# A nanobody against a helix-turn-helix domain-containing protein from Enterobacteriaceae

Target sequence: MDWIESDLSRRMTSAEVGQRAGYTRWHLQRLFKQVTGYTLVGYIRGRRMTVASELLRNSSLSIFDIHIQVGYDYGATFCYAFKQYFGMSASAFRNSNSDFSSKLIPPLR

Starting nanobody, numbered sequentially along the chain: QVQLQESGGGLVQAGGSLRLSCAASGSISRMLVAGWYRQAPGKQREFVAISVLSATLYAGSVKGRFTISRDNAKNTVYLQMNSLEPEDTAVYYCNVFSIFGDYWGQGTQVTVSA

In silico complex, binder last:
């Protein structure tokens, strides 16, 4: 659990953003949250999970292919993140009719 | 496979203007954050301007002189630079975040002569 959450946070952490953008990480994070209501990391995670959920129910793509399409490097990381986000595995999600619309994040305009 | 390409740099006299463009090639999802950064010789890369939707943020040294804008239909980011000074001399880089990651251009040189 902790290594998967740490890996996602490390990829999109303020430190990584700050290194690439110099010392503007707080300004970027602050502006993004003010405008959108989400942290940058939280928005990216939520959008990836939302797109994955749509692919699971609206396509026959394998879970392996889905994790690649939504930008995860490893299937195990995707599967853990998916279960943490929706409370069930990607496989179970595909086969269920449960309504998760309150967890879905629309694309920004 | 996404590549960002900056253009519009060059040599200009102090007080002059330049407009930088940054176009994304390849398939990019929506630009979540677009920005401009610069690096002068011997210095660290520094923030210039950031755009999120219609909101903008500028470094204090360029506020009022520089304007960031974007055209989401063309996946292009712009930096209008007015009242240029020799201290603005640097390589300018564009940066775009999408849900698939962040992307950087290779940079365009801006040189402002006294």
């Amino acid at each position: 659990m902790d290594w998967i959450e740490s890996d996602l946070s490390r990829r999109m952490t303020s430190a990584e953003v700050g290194q690439r953008a110099g010392y503007t990480r707080w300004h970027l994070q602050r502006l993004f949250k003010q405008v959108t209501g989400y942290t940058l990391v939280g928005y990216i995670r939520g959008r990836r999970m939302t797109v994955a959920s749509e692919l699971l129910r609206n396509s026959s793509l394998s879970i392996f292919d889905i994790h690649i399409q939504v930008g995860y490097d490893y299937g195990a990381t995707f599967c853990y993140a998916f279960k943490q986000y929706f409370g069930m595995s990607a496989s179970a999600f595909r086969n269920s009719n449960s309504d998760f619309s309150s967890k879905l994040i629309p694309p920004l305009r | 496979q996404v590549q960002l390409q900056e253009s519009g740099g060059g040599l200009v006299q102090a007080g002059g203007s330049l407009r930088l463009s940054c176009a994304a090639s390849g398939s990019i999802s929506r630009m979540l954050v677009a920005g401009w950064y610069r690096q002068a010789p011997g210095k660290q890369r520094e923030f210039v301007a950031i755009s999120v939707l219609s909101a903008t943020l500028y470094a204090g040294s360029v506020k009022g002189r520089f304007t960031i804008s974007r055209d989401n239909a063309k996946n292009t980011v712009y930096l209008q630079m007015n009242s240029l000074e020799p201290e603005d001399t640097a390589v300018y880089y564009c940066n775009v975040f999408s849900i698939f990651g962040d992307y950087w251009g290779q940079g365009t040189q801006v040189t402002v002569s006294a």

All structures and outcomes here came from computation, and none was measured in an experiment.

## CDR1 and the target's Y43 and I44

The first candidate carried L32I in CDR1, and predicted affinity fell. The nanobody's leucine had rested against target Y43 and I44, whereas the isoleucine variant could not be placed reliably. Branching closer to the backbone may have suited this hydrophobic patch less well.

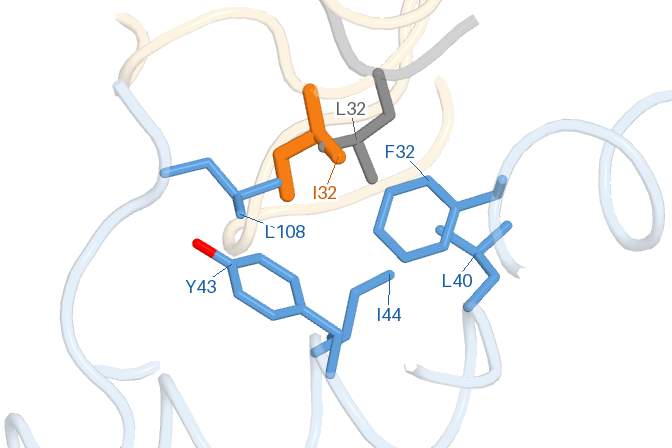
L32I near target Y43 and I44, with the old side chain gray, the new one orange and target residues blue. Only one of the repeated predictions is pictured each time, with dashes for its possible hydrogen bonds; the text follows the consensus of the predictions, so the two can differ.

L32R with S98W in CDR3 was disfavored by the calculation, and the binding arrangement became uncertain. Arginine put a charge where leucine had met the target's Y43 and I44, while tryptophan replaced a small serine that had only grazed I44. Either could have been responsible.

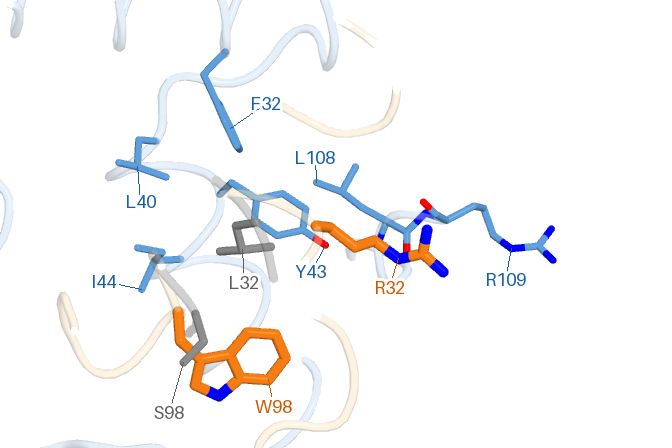
L32R and S98W laid onto the earlier pose, near target Y43, I44 and L108.

## CDR2 and its neighboring loops

Combining V52Y in CDR2 with D102Y in CDR3 lowered predicted affinity sharply and left no dependable pose. The nanobody's V52 had nestled among target L31, F32 and V35, where a tyrosine might not fit. Its D102 had made no lasting contact.

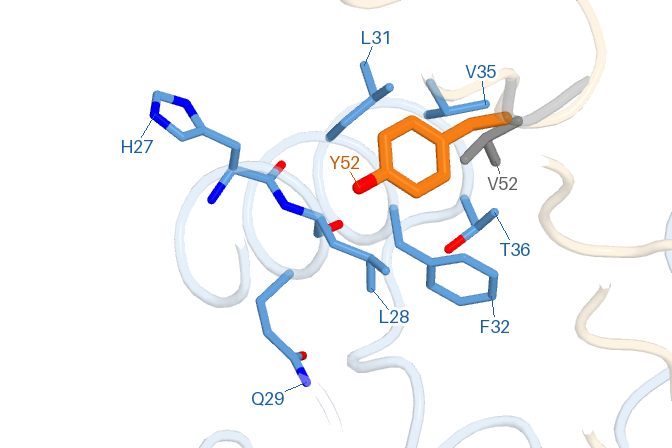
V52Y laid onto the earlier pose, near target L31, F32 and V35.

Predicted affinity fell with the CDR2 pair L53G and A55E, whose placement was also unresolved. Glycine removed the side chain that had touched target V35, and glutamate introduced a charge where alanine had brushed target L31 and V35. Both plausibly matched this nonpolar surface poorly.

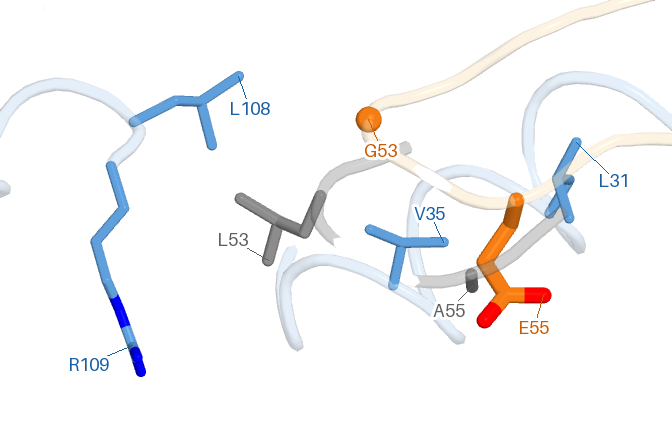
L53G and A55E near target L31 and V35.

D102Y alone was disfavored, again without a trustworthy pose. Since the aspartate had no steady partner on the target, the contacts did not explain this. The loss was smaller than with V52Y included, suggesting that the tyrosine at 52 had added a cost.

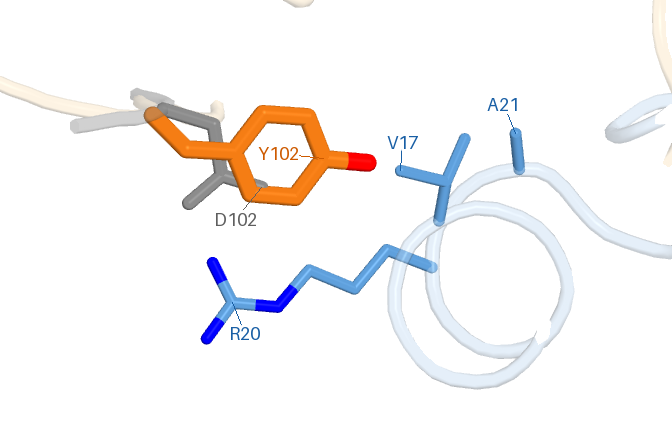
D102Y laid onto the earlier pose, near target V17, R20 and A21.

The next candidate paired V33Y in CDR1 with L53I, and its predicted affinity dropped. The nanobody's V33 had lain against target L28 and F32, and its L53 against V35. Crowding by tyrosine was one possibility, but no reliable structure emerged and the substitutions were not separated.

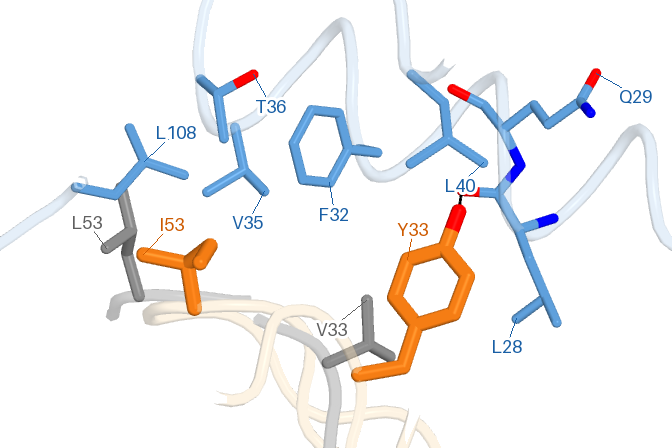
V33Y and L53I near target L28, F32 and V35.

With L57E in CDR2 and F100L in CDR3, predicted affinity rose. Position 57 exchanged a nonpolar contact with target H27 for a salt bridge to target R30, while the smaller L100 still reached target V70. The nanobody's F97 also gained contact with target R25, and its D102 with W3. Charge pairing offered a plausible benefit, although this candidate could not apportion the credit. It became the current lead, and both substitutions were carried forward.

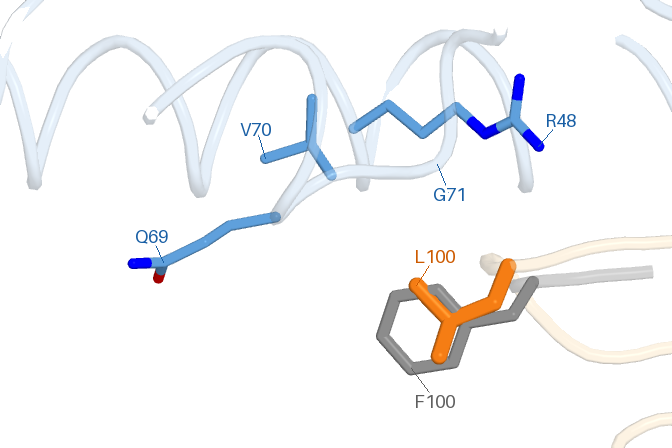
F100L near target R48, Q69, V70 and G71.

## The flanks of the hydrophobic face

L32Y was strongly disfavored relative to the current lead. The tyrosine kept target Y43 but traded I44 for L108, the pose shifted, and the nanobody's F97 and D102 parted from target W3. The ring appeared to fit leucine's site poorly.

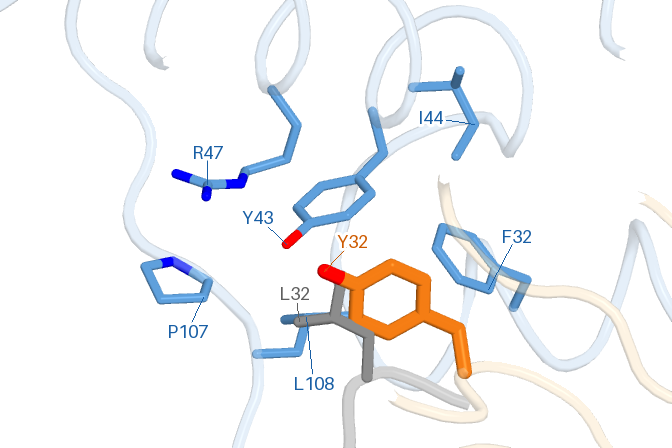
L32Y near target Y43, I44 and L108.

E57W brought predicted affinity down. Tryptophan gave up the salt bridge to target R30 and leaned on V35 instead. As the nanobody shifted, its L32 and V33 reached target L40, but its I50 lost target H27 and L31, and its own R30 left target L108. The new hydrophobic contacts apparently did not repay these losses.

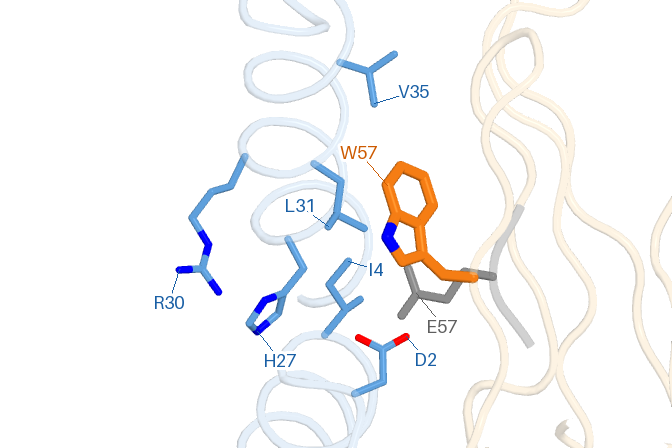
E57W near target H27, R30 and V35.

R30P in CDR1 together with L100M left predicted affinity essentially unchanged. Proline lacked the nanobody arginine's hydrogen bond to the backbone of target L108 and found no steady contact, while methionine extended from target V70 to Q69 and G71. The effects may have offset each other, or both may have been small. Neither substitution was kept.

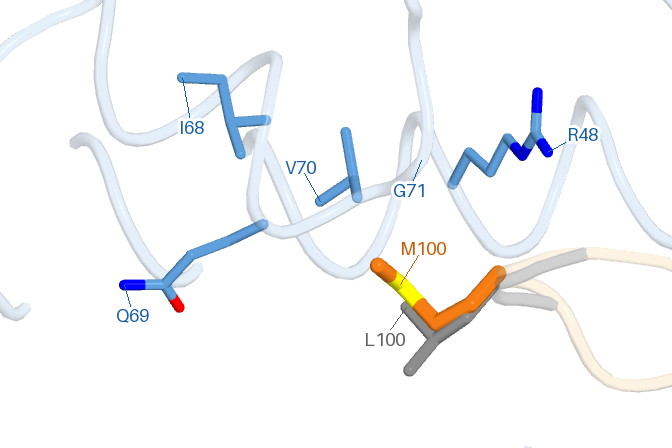
L100M near target Q69, V70 and G71.

## CDR3 and CDR2 on the target helices

The calculation favored F97I in CDR3. Phenylalanine had touched target W3, R25, L28 and L40, whereas isoleucine retained just the leucines, and the nanobody's I99 gained contact with target R47. A compact aliphatic side chain may have let the loop settle better, despite touching fewer residues. This candidate became the current lead.

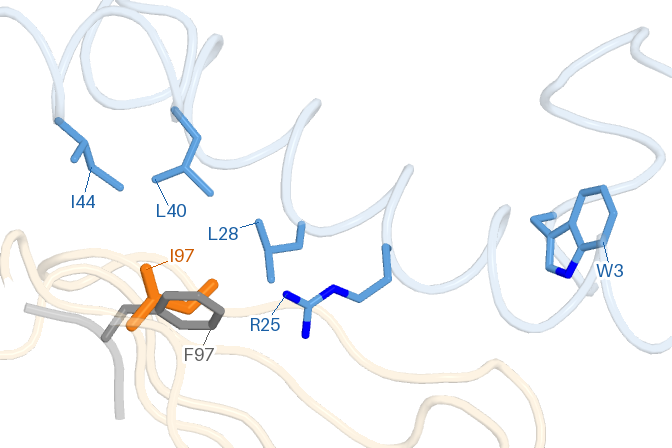
F97I near target W3, R25, L28 and L40.

I50A with L53A made no appreciable difference to predicted affinity. A50 kept target L28 but lost H27 and L31, and A53 only skimmed target V35, T36 and L108. Some neighboring contacts also disappeared, but the nanobody's L32 and V33 picked up target L40, perhaps compensating. The current lead was retained.

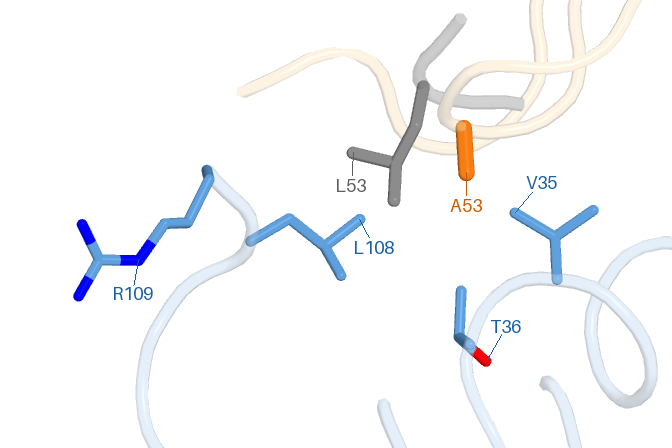
L53A near target V35, T36 and L108.

Predicted affinity declined when L32Y was combined with E57Y. This time Y32 held target Y43 and I44 as well as L108. Y57 lay against target H27 but lacked glutamate's hydrogen bond to it and the salt bridge to target R30. The nanobody's I50 and A55 also lost target L31. Earlier aromatic substitutions at each position had been disfavored, so both could have contributed.

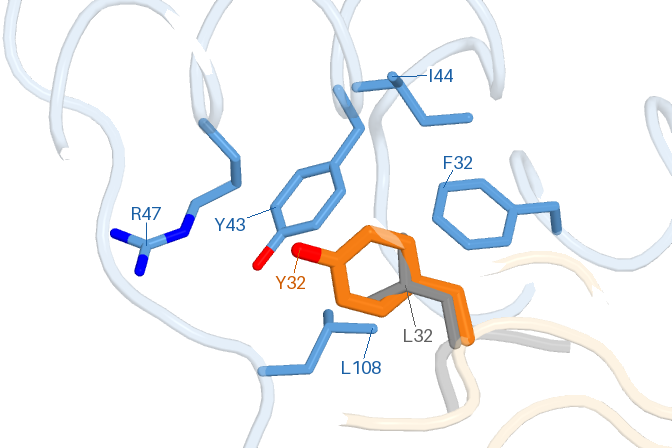
L32Y near target Y43, I44 and L108.

## CDR3 between the target's R25 and V70

The reversion L100F was disfavored. Phenylalanine kept target V70, added G71 and formed a backbone hydrogen bond to W3. However, the nanobody's I99 traded target R47 for I44, and its D102 came close to the similarly charged target D7. The ring may have nudged the loop into a poorer position. This comparison isolated leucine's advantage over phenylalanine in the current lead.

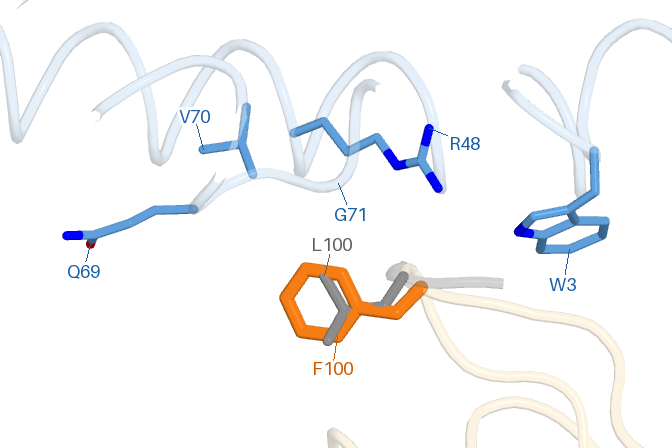
L100F near target W3, V70 and G71.

Predicted affinity fell for the candidate carrying L53F and I99Q. F53 kept target L108 but exchanged V35 for T36. Q99 preserved the backbone hydrogen bond to target R48 while losing isoleucine's contact with R47. An arginine's long stem can support a nonpolar side chain, so that loss may have mattered, though neither substitution was tried alone.

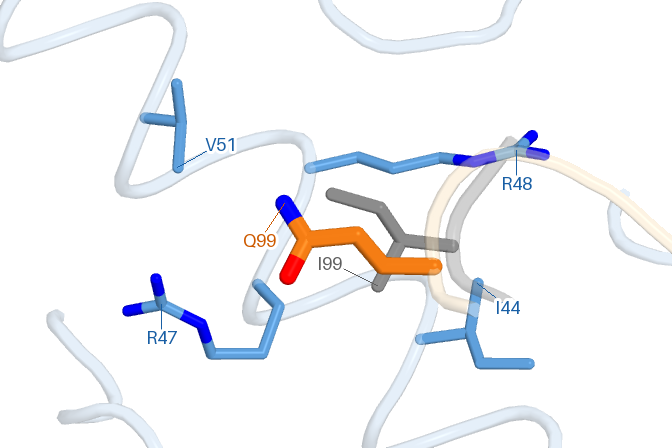
I99Q near target I44, R47 and R48.

S98N with D102S also lowered predicted affinity. Like the serine before it, N98 made only glancing contact, here with target I4 and I44. In the current lead, D102 had formed a salt bridge to target R25, whereas S102 rested against W3. The nanobody's N95 lost its hydrogen bond to R25 too, and its I50 lost target L31. These losses probably outweighed a new backbone hydrogen bond from L100 to target R48.

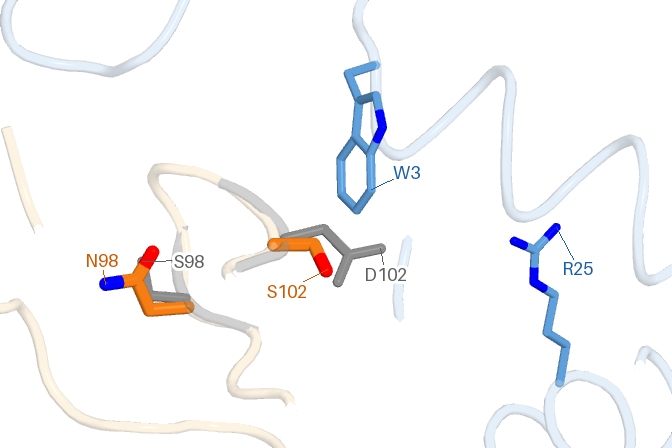
D102S and S98N near target W3 and R25.

I97L with I99P produced a steep fall in predicted affinity, and the complex could not be modelled with confidence. The nanobody's I97 had sat against target L28 and L40, while I99 had touched R47 and hydrogen-bonded through its backbone to R48. Proline restricts the backbone and lacks an amide hydrogen, so it may have disrupted the loop, but a cost from I97L could not be excluded.

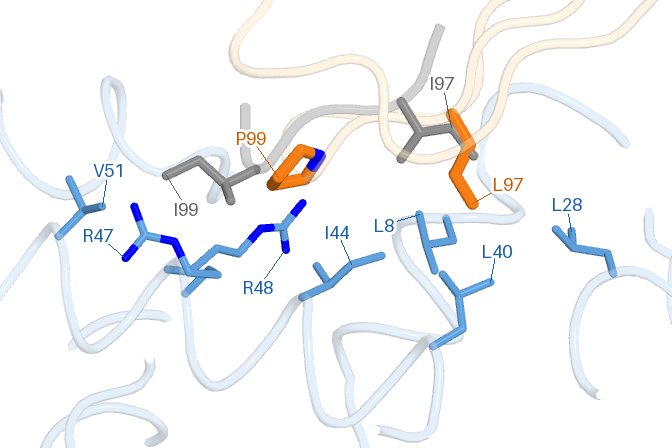
I97L and I99P near target L28, L40, R47 and R48.

## What the predictions favored

The best design overall carried L57E, F97I and F100L. It had a confidently modelled interface, and its predicted affinity was far above that of the starting nanobody.

Final sequence: QVQLQESGGGLVQAGGSLRLSCAASGSISRMLVAGWYRQAPGKQREFVAISVLSATEYAGSVKGRFTISRDNAKNTVYLQMNSLEPEDTAVYYCNVISILGDYWGQGTQVTVSA

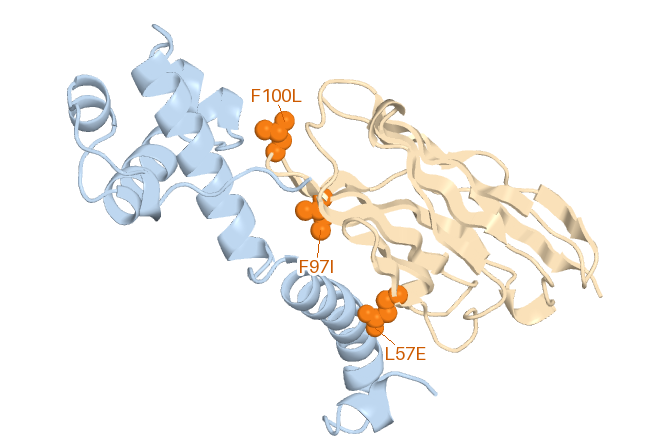
The final complex, with the target pale blue, the nanobody pale orange and side chains that differ from the start as orange spheres.

The predictions favored modestly sized aliphatic side chains across the target's hydrophobic surface. Nanobody L32 covered target Y43 and I44, V33 met F32, and V52 sat among L31, F32 and V35. In CDR3, I97 lay against target L28 and L40, and L100 against V70, each preferred to phenylalanine. I99 contacted target R47 while its backbone bonded to R48.

Around that surface, the favored design answered target arginines with acidic residues. Nanobody E57 paired with target R30 and hydrogen-bonded to H27, while D102 paired with target R25, supported by N95. Nanobody positions 30, 50 and 53 appeared more forgiving, though that evidence came only from paired substitutions.

The calculations argued against isoleucine or tyrosine at nanobody position 32, aromatic replacements for either acidic residue, and probably tyrosine at 52. Glutamine and proline at 99 also warranted caution, having appeared only in disfavored pairs. Overall, this target seemed to reward close fit and complementary charge more than added bulk.